# Antibody Fv mutations against a NIPSNAP domain-containing protein

The target was a NIPSNAP domain-containing protein from Alphaproteobacteria.

Target sequence: MIIEHRTYKIKPGKLNLLMDLYEKEGMAVHKEILGNQIGYFYTEIGPLNEIVHLYGYESLDDRAKRRKKLSQNEVWQKYITKAIDLIEYQESKILLPADFSAIK

Starting Fv, numbered sequentially along each chain: VH: EVQLVQSGAEVKKPGESLKISCKGSGYTRRIQLIGWVRQMPGKGLEWMGMILLNSGEAYYSEKFKVQVTISADKSISTAYLQWSSLKASDTAMYYCARRKTDDIRALYYWGQGTLVTVSS VL: DIVMTQTPLSLSVTPGQPASISCRSSQSLLDDNGKNKLHWYLQKPGQSPQLLIYEASNRASGVPDRFSGSGSGTDFTLKISRVEAEDVGVYYCMQSYTIHSTFGQGTKVEIK

Backbone model:
């Protein structure tokens, strides 16, 4: 399994708005199409207004297929149209689990 | 002082592949939306789709979703438009464009255009 | 897709006279923040498009004040108070209300 670590910096004052929007309009289709949401987190202490998502995939090819399907989904497109306006920046890393990790 | 620089004009035959580029000024962590717009000879502007440069997530209009691939290399601030098999009907001017601020969706900055000619 | 309809498709104007271009959308472009996601562009002969008006009524930086935009919801208007020779070209409205933007057909403005 590979893990995608996605970090989003949210515009000041918009964190709860984005999380509510995600839960209401984006979460169901997002979890269904990507298949393995490991976690959805936000910062309590440290850099404020950040969200961290973790997703597991079988391979980079699996990730590419799932994310293409996601981008073509109408419910997701409606969500992302609104969500883009609330996000200041985003970045992504691909991680490999260590042999001793509980998540592999 | 934002500038979008597109790759040069292309003359191709039907069935050939092609990848054209749009390079923005400087890398940034901010969300960068690069849109692609087609203009067929003597015709109006058509939105093809867009890409979020930092994430590589692309969103296509229905007409173009199976005809082209939009991709990016964020390390060099470059977006790409790609055909696996060109048709004569792909003859057009192709523009890239992006917005000035994150909360206004108007396309402020436009590339100079890439003329693609596909003929036997 | 949201259909954008421009009228007229062609305009021939005597220099110094006003011009008016209409753009109608198949659905409202007014978002939840009260902003109309409708923009106007000019493509001069041989050039890339340039932004004139954003969010229905705001002039882009460097655009002369003879250009003005108005309207809300589904009906929008671009006005040129006194047409100059440099204003010739094709004018487009564009919606950005959805992630799948669409352009109007264009209005060609010529000097007579």
């Amino acid at each position: 399994m590979i893990i995608e670590h996605r970090t989003y910096k949210i515009k000041p004052g918009k964190l709860n708005l984005l999380m509510d929007l995600y839960e209401k309009e984006g979460m169901a289709v997002h979890k269904e199409i990507l298949g393995n949401q490991i976690g959805y987190f936000y910062t309590e202490i440290g850099p404020l207004n950040e969200i961290v998502h973790l997703y597991g995939y079988e391979s980079l090819d699996d990730r590419a297929k799932r994310r293409k399907k996601l981008s073509q989904n109408e419910v997701w497109q409606k969500y992302i149209t609104k969500a883009i306006d609330l996000i200041e920046y985003q970045e992504s890393k691909i991680l490999l689990p260590a042999d001793f990790s509980a998540i592999k | 002082e934002v500038q979008l620089v597109q790759s040069g004009a292309e003359v191709k035959k039907p069935g050939e592949s092609l990848k054209i580029s749009c390079k923005g000024s400087g890398y940034t962590r901010r969300i960068q939306l690069i849109g692609w717009v087609r203009q067929m000879p003597g015709k109006g502007l058509e939105w093809m789709g867009m890409i979020l440069l930092n994430s590589g997530e692309a969103y296509y209009s229905e007409k173009f979703k199976v005809q082209v691939t939009i991709s990016a290399d964020k390390s060099i601030s470059t977006a790409y438009l790609q055909w696996s098999s060109l048709k004569a009907s792909d003859t057009a001017m192709y523009y890239c464009a992006r917005r000035k601020t994150d909360d206004i969706r108007a396309l402020y900055y436009w590339g100079q255009g890439t003329l693609v000619t596909v003929s036997s | 897709d949201i259909v954008m309809t421009q009228t007229p498709l062609s305009l021939s104007v005597t220099p110094g006279q006003p011009a008016s271009i209409s753009c109608r959308s198949s659905q409202s472009l007014l978002d939840d923040n009260g902003k109309n996601k409708l923009h106007w562009y000019l493509q001069k002969p041989g050039q890339s498009p340039q932004l004139l008006i954003y969010e229905a009524s705001n002039r882009a930086s460097g655009v002369p004040d003879r250009f003005s935009g108005s309207g809300s919801g589904t009906d929008f208007t671009l006005k040129i108070s006194r047409v100059e020779a440099e204003d010739v070209g094709v004018y487009y409205c564009m919606q950005s209300y959805t992630i799948h933007s669409t352009f109007g057909q264009g209005t060609k403005v010529e000097i007579k």

Every structure and outcome described here was predicted by computation, and none was measured.

## Round 1: heavy-chain Y59D + D102P + R105Y

Predicted affinity fell sharply with heavy-chain Y59D + D102P + R105Y. In the starting design, heavy-chain Y59 in CDR-H2 rested against target S71 and I80. In CDR-H3, R105 contacted target T81 and formed a salt bridge with target D85, while D102 hardly reached the target. The variant could not be placed reliably, so no single mutation could be blamed. The starting design remained the baseline.

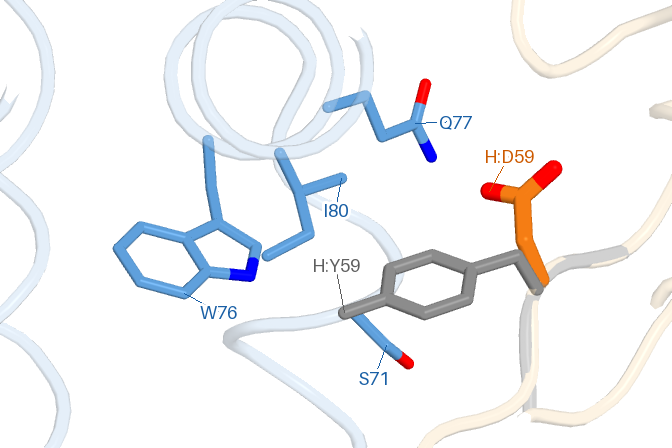
Heavy-chain Y59D overlaid on the earlier pose, with the old side chain gray, the new one orange and target S71, W76, Q77 and I80 blue. The close-ups each come from a single predicted structure, whose polar contacts are dashed; some don't hold up in repeat predictions, and the text doesn't count them.

## Round 2: heavy-chain E57D

Heavy-chain E57D was computed to be favorable and became the baseline. Like the glutamate before it, this CDR-H2 aspartate formed salt bridges with target R6 and R67. Elsewhere, heavy-chain D102 gained a salt bridge with target K11. Aspartate carries the same charge on a shorter, less flexible side chain, which may have suited the spacing of these arginines.

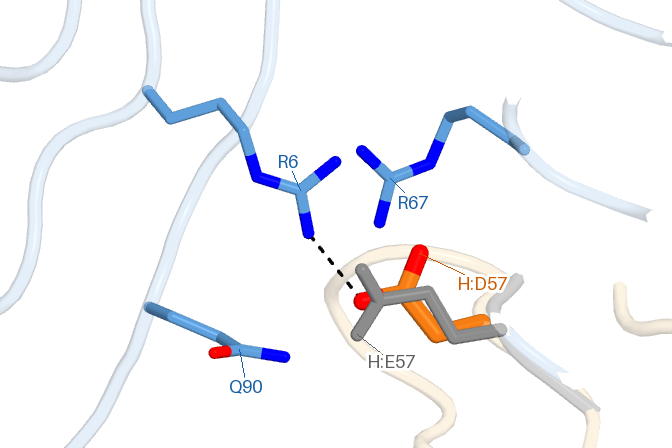
Heavy-chain E57D with target R6, R67 and Q90.

## Round 3: heavy-chain Y59L

With heavy-chain Y59L, predicted affinity was far lower. The baseline tyrosine lay against S71 and I80 in a helical part of the target and hydrogen-bonded to target W76. The leucine variant had no dependable pose. Leucine is hydrophobic but lacks both the flat ring and the hydroxyl, so hydrophobicity alone was apparently insufficient here.

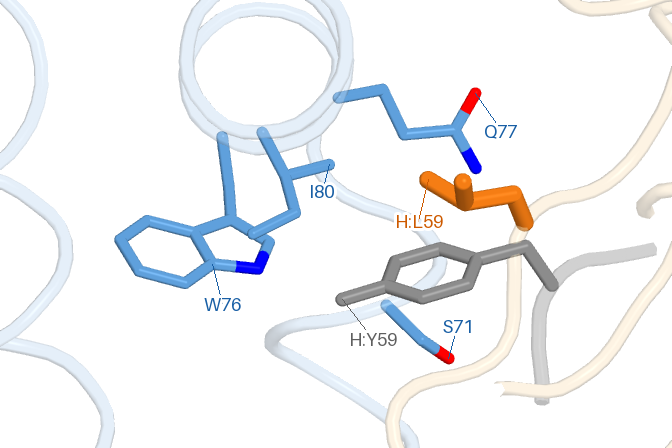
Heavy-chain Y59L beside target S71, W76, Q77 and I80.

## Round 4: heavy-chain R105T + light-chain D32E

The variant carrying heavy-chain R105T + light-chain D32E was expected to be a much weaker binder. In the baseline, heavy-chain R105 paired with target D85, and light-chain D32 in CDR-L1 paired with target K82. Threonine cannot form a salt bridge, and glutamate carries its charge farther out than aspartate. Either change could have mattered, but the modelled complex was too uncertain to show new contacts.

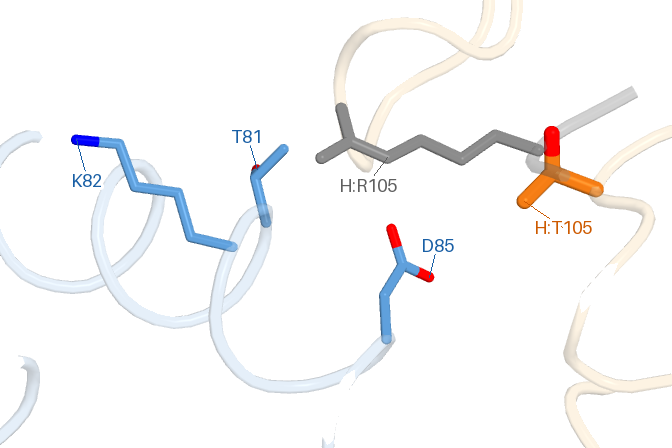
Heavy-chain R105T with target T81, K82 and D85.

## Round 5: heavy-chain R30G + L52I + S55D

Heavy-chain R30G + L52I + S55D was computed to be strongly unfavorable. Beforehand, heavy-chain R30 in CDR-H1 only grazed target E88 and Y89. In CDR-H2, L52 rested on target I84 and S55 hydrogen-bonded to target Q90. No trustworthy pose emerged for the variant. Glycine might have loosened CDR-H1, but its effect was not isolated.

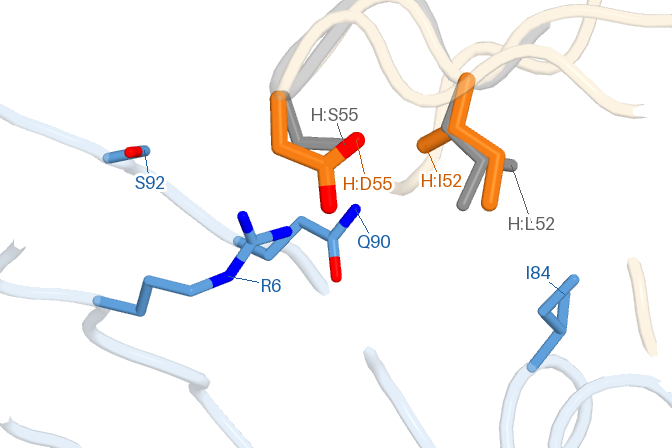
Heavy-chain L52I + S55D overlaid on the earlier pose, with target R6, I84, Q90 and S92.

## Round 6: heavy-chain S55G + A58E + light-chain D32E

Predicted affinity decreased with heavy-chain S55G + A58E + light-chain D32E. Heavy-chain G55 lacked the serine's hydrogen bond to target Q90, light-chain E32 lost the salt bridge to target K82, and heavy-chain D102 no longer paired with target K11.

In exchange, heavy-chain E58 made a backbone hydrogen bond to target S71, heavy-chain N54 did likewise with target Q90, and heavy-chain R30 paired with target E88. These gains apparently did not offset the losses.

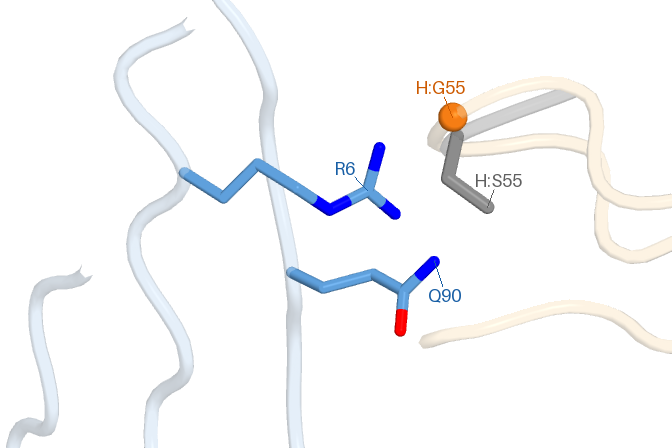
Heavy-chain S55G near target R6 and Q90.

## Round 7: heavy-chain R29M + S55W + D102K

Heavy-chain R29M + S55W + D102K gave a lower predicted affinity. In CDR-H1, methionine gave up the arginine's packing against target Y89 and its salt bridge with target E91. Heavy-chain W55 traded the hydrogen bond to target Q90 for packing against target Y8, I80 and I87, while heavy-chain D57 lost its pairing with target R6. The salt bridge to target K11 passed from heavy-chain position 102 to its neighbor D103. Added hydrophobic contact seemed a poor substitute for the lost polar interactions.

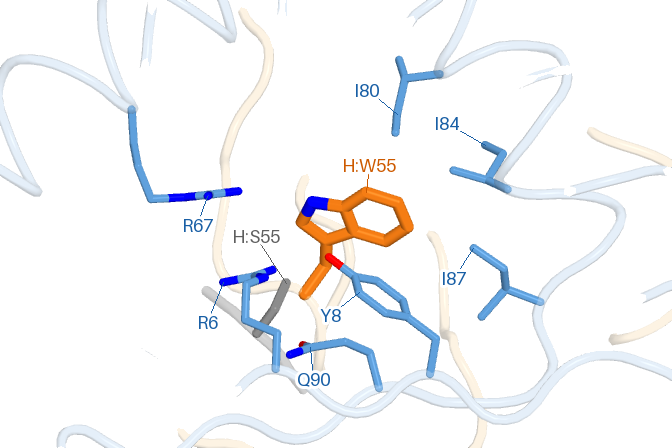
Heavy-chain S55W among target R6, Y8, I80, I87 and Q90.

## Round 8: heavy-chain I31F + R105K + light-chain H100S

For heavy-chain I31F + R105K + light-chain H100S, predicted affinity fell steeply. Heavy-chain I31 in CDR-H1 had nestled against target I84, I87 and E88, with a main-chain hydrogen bond to the last. Heavy-chain R105 had paired with target D85, and light-chain H100 in CDR-L3 had hydrogen-bonded to target Q77. Phenylalanine's bulk or the shorter reach of lysine and serine could have interfered, but the variant's position on the target was unresolved.

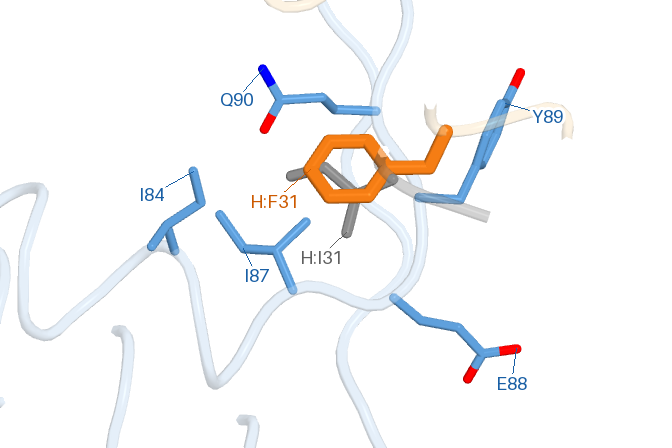
Heavy-chain I31F with target I84, I87, E88, Y89 and Q90.

## Round 9: heavy-chain A58P

Heavy-chain A58P was computed to be unfavorable. Alanine and proline alike only brushed target S71, and light-chain I99 even gained packing against target I80, so the contacts did not explain the result. Proline restricts the backbone and may have strained the segment between heavy-chain D57 and Y59.

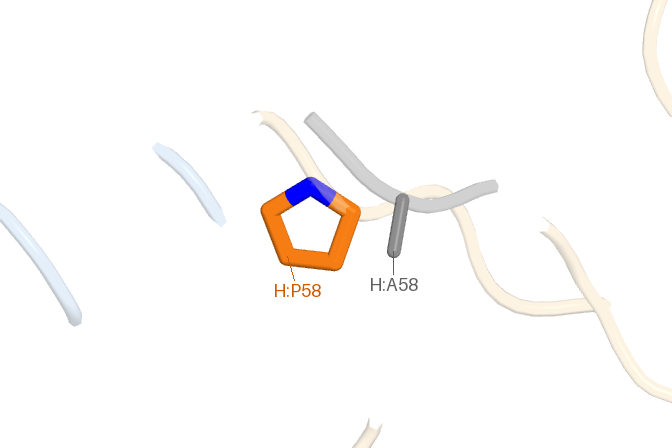
Heavy-chain A58P, with no target residue near enough to draw.

## Round 10: heavy-chain S55D + D102P

Predicted affinity rose with heavy-chain S55D + D102P, and both mutations entered the baseline. Heavy-chain D55 exchanged the hydrogen bond to target Q90 for salt bridges with target R6 and R67, while heavy-chain D57 let go of target R6. Heavy-chain P102 gave up the pairing with target K11 and settled against the nonpolar target I84.

CDR-H1 also engaged further: R29 gained a main-chain hydrogen bond with target Q90, R30 packed against target Y89, and L33 met target I84. Each mutation had appeared with other partners in a variant of far lower predicted affinity (rounds 1 and 5), a reminder that a combination's outcome need not apply to each member.

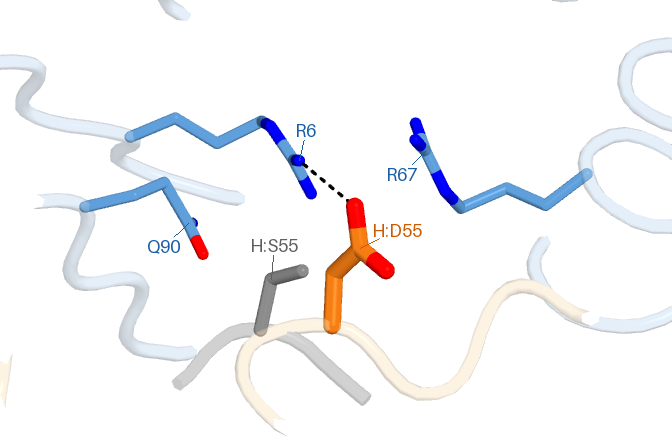
Heavy-chain S55D with target R6, R67 and Q90.

## Round 11: heavy-chain L52I + D55S + light-chain K37R

Heavy-chain L52I + D55S + light-chain K37R increased predicted affinity, making this variant the baseline. Light-chain R37 in CDR-L1 formed a salt bridge with target D85, whereas the lysine had made no consistent contact. Heavy-chain I52 kept the leucine's packing against target I84.

The restored heavy-chain S55 left the target arginines and again hydrogen-bonded to target Q90, and heavy-chain D57 regained target R6. Heavy-chain I31 added packing against target E88, while heavy-chain R105 lost a hydrogen bond to the backbone of target T81. Arginine's longer reach plausibly helped, although light-chain K37R was never tested alone.

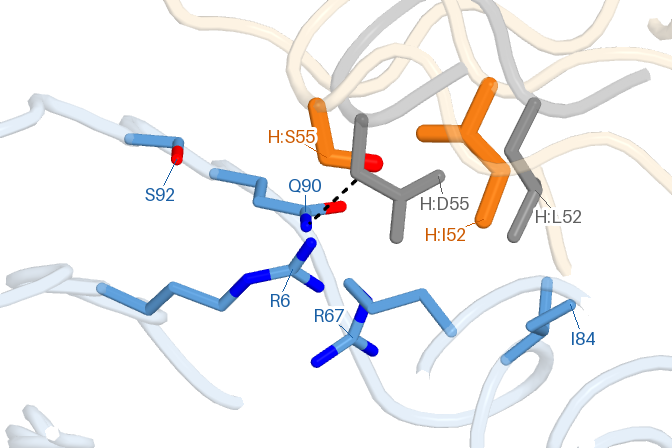
Heavy-chain L52I + D55S with target R6, R67, I84, Q90 and S92.

## Round 12: heavy-chain I31Y

The heavy-chain I31Y variant was expected to be a far weaker binder. Tyrosine lay against target E88 and Y89 but lost the isoleucine's packing with target I87 and its main-chain hydrogen bond to target E88. Heavy-chain R29 and N54 also lost their hydrogen bonds to the backbone of target Q90. The large ring probably displaced CDR-H1 along this target strand, outweighing gains such as a salt bridge between heavy-chain R99 and target D85.

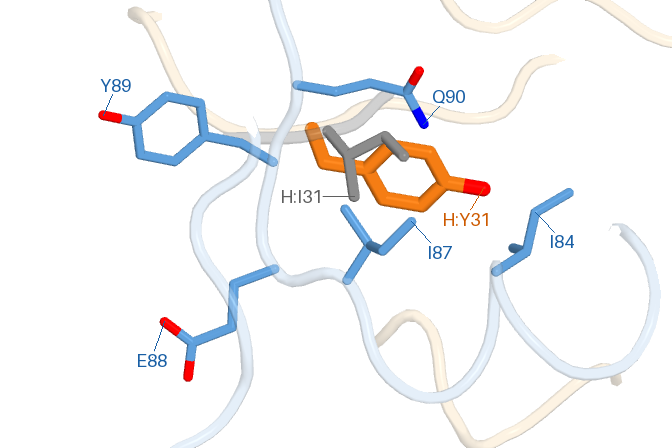
Heavy-chain I31Y beside target I84, I87, E88, Y89 and Q90.

## Round 13: heavy-chain A58Y

Predicted affinity was essentially unchanged by heavy-chain A58Y, which was not carried forward. Where alanine had scarcely reached target S71, tyrosine packed against target K68 and S71, and heavy-chain I31 and I52 gained contact with target Q90. However, heavy-chain R29 and R30 came off target Y89, and R29 lost its main-chain bond to target Q90. The gains and losses may have cancelled.

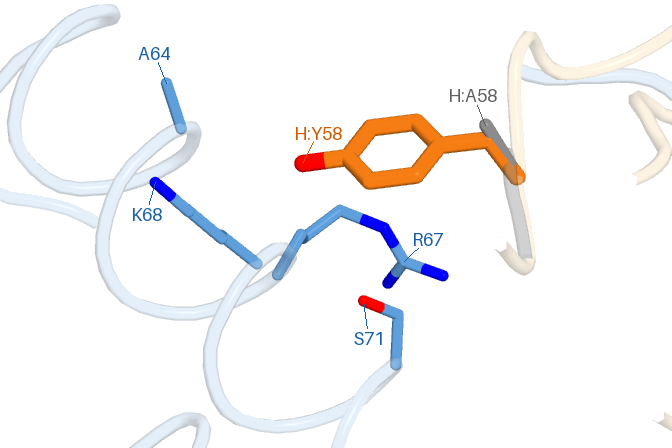
Heavy-chain A58Y with target A64, R67, K68 and S71.

## Round 14: heavy-chain A58V

Heavy-chain A58V left predicted affinity about the same, and the baseline kept its alanine. Both side chains made only glancing contact with target S71, and no other contacts changed. This side chain therefore appeared to contribute little to the interface.

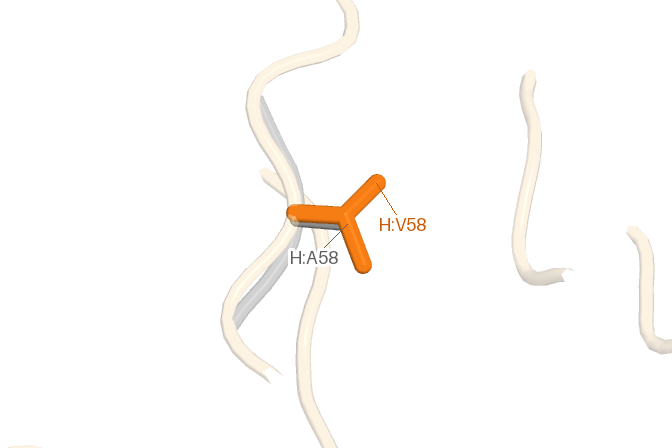
Heavy-chain A58V, with no target residue within drawing range.

## Round 15: heavy-chain R29Y

Predicted affinity fell with heavy-chain R29Y. Arginine had supplied packing against target Y89, a main-chain hydrogen bond with target Q90 and a salt bridge with target E91, whereas tyrosine made no lasting contact. Heavy-chain R30 also left target Y89, and heavy-chain framework residue K74 lost its bond to the backbone of target S92. New contacts elsewhere with target Q90 and D85 did not compensate, suggesting that a long, positive side chain helped tether this loop.

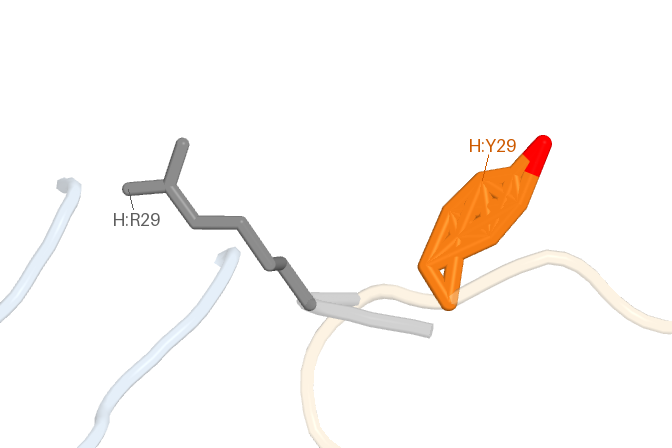
Heavy-chain R29Y, with the old binder overlaid on the new pose and no target residue close enough to draw.

## Round 16: heavy-chain I31L + D103S

Together, heavy-chain I31L + D103S were computed to be unfavorable. Leucine kept the main-chain bond to target E88 and the contact with target I87, but its other packing shifted from target E88 to Y89 and Q90. Heavy-chain R29 lost its bonds to target Q90 and E91. In CDR-H3, S103 still rested against target D85 but offered target K11 a hydrogen bond in place of a salt bridge. Either the altered branching or the missing charge could have been responsible.

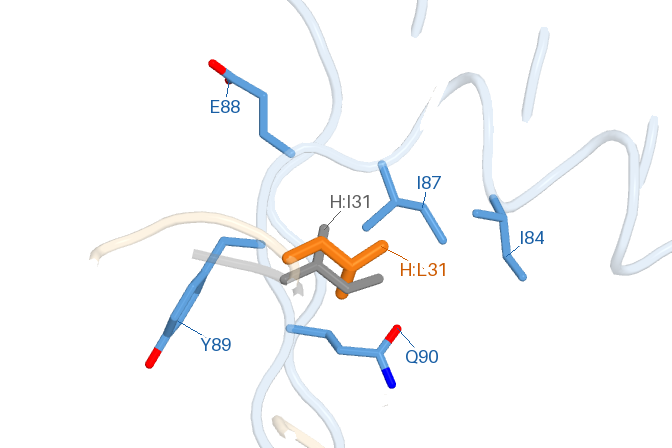
Heavy-chain I31L with target I84, I87, E88, Y89 and Q90.

## Round 17: heavy-chain P102K

Heavy-chain P102K caused a large decrease in predicted affinity. Proline had rested on target I84, whereas lysine lay against target I87 and E88 and brought its positive charge close to target K11. Charge repulsion was a likely cause, perhaps compounded by the loss of proline's packing and rigidity.

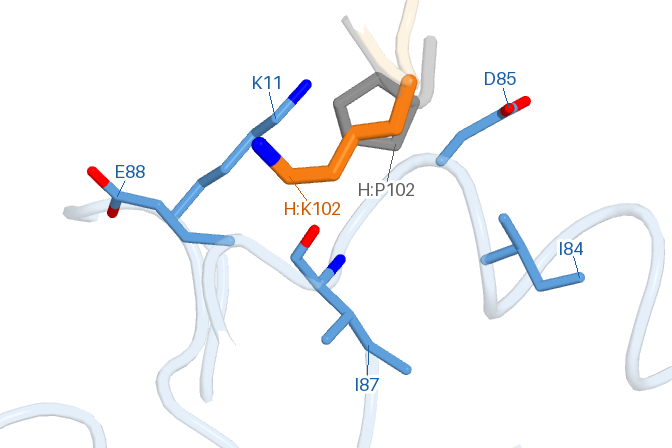
Heavy-chain P102K among target K11, I84, D85, I87 and E88.

## Round 18: heavy-chain D57W + Y59E

With heavy-chain D57W + Y59E, predicted affinity was much lower, and the variant had no reliable pose. Tryptophan removed the charge that had paired with target R6 and R67. Glutamate replaced the tyrosine that had contacted target S71, W76 and I80. The result was consistent with round 3, although the share of each mutation was unknown.

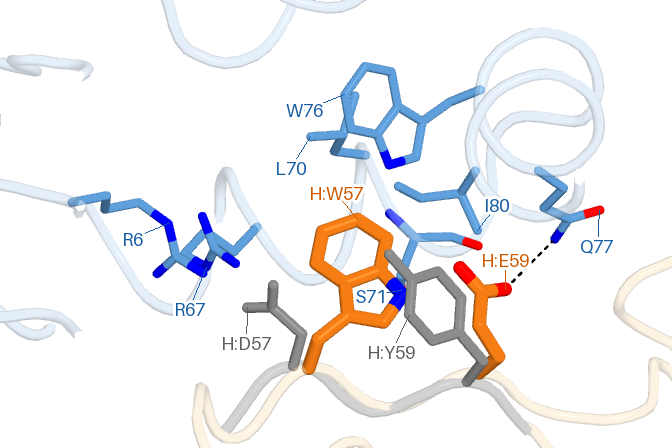
Heavy-chain D57W + Y59E with target R6, R67, S71, W76 and I80.

## The final design

The best design overall was the baseline from round 11, carrying heavy-chain L52I + E57D + D102P + light-chain K37R. Its predicted affinity was far higher than that of the starting design, and its interface was modelled with confidence.

Final sequence: VH: EVQLVQSGAEVKKPGESLKISCKGSGYTRRIQLIGWVRQMPGKGLEWMGMIILNSGDAYYSEKFKVQVTISADKSISTAYLQWSSLKASDTAMYYCARRKTPDIRALYYWGQGTLVTVSS VL: DIVMTQTPLSLSVTPGQPASISCRSSQSLLDDNGKNRLHWYLQKPGQSPQLLIYEASNRASGVPDRFSGSGSGTDFTLKISRVEAEDVGVYYCMQSYTIHSTFGQGTKVEIK

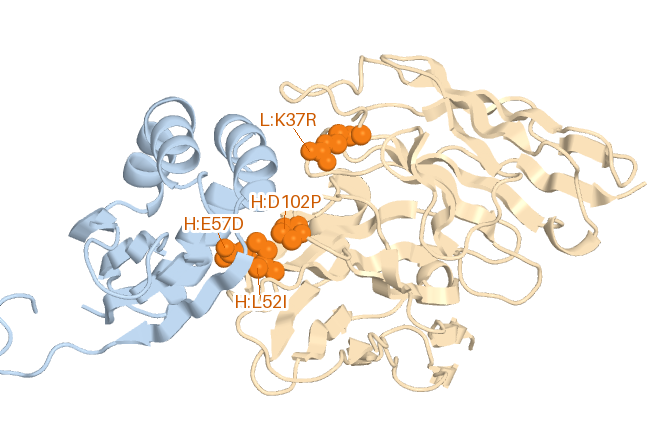
The whole final complex, with the target pale blue, the binder pale orange and side chains that differ from the start as orange spheres.

## What this target wants from a binder

Along the target strand from E88 to E91, the predictions favored main-chain hydrogen bonding by CDR-H1, supported by arginine at heavy-chain position 29 and isoleucine at 31. In CDR-H2, they favored a short acid at 57 for target R6 and R67, and tyrosine at 59 for target S71, W76 and I80. A small polar residue suited heavy-chain position 55, while 58 accepted alanine, valine or tyrosine.

The preferred models covered target I84 with nonpolar heavy-chain L33, I52 and P102, and matched the surrounding charges. Heavy-chain R105 and light-chain R37 met target D85, heavy-chain D103 met target K11, and light-chain D32 met target K82. Support for these charge pairs came only from modelled contacts and combined mutations.

The predictions argued most strongly against an aromatic ring at heavy-chain position 31, replacing the tyrosine at 59, and lysine at 102 beside target K11. They also disfavored giving up the arginine at heavy-chain position 29 or placing proline at 58.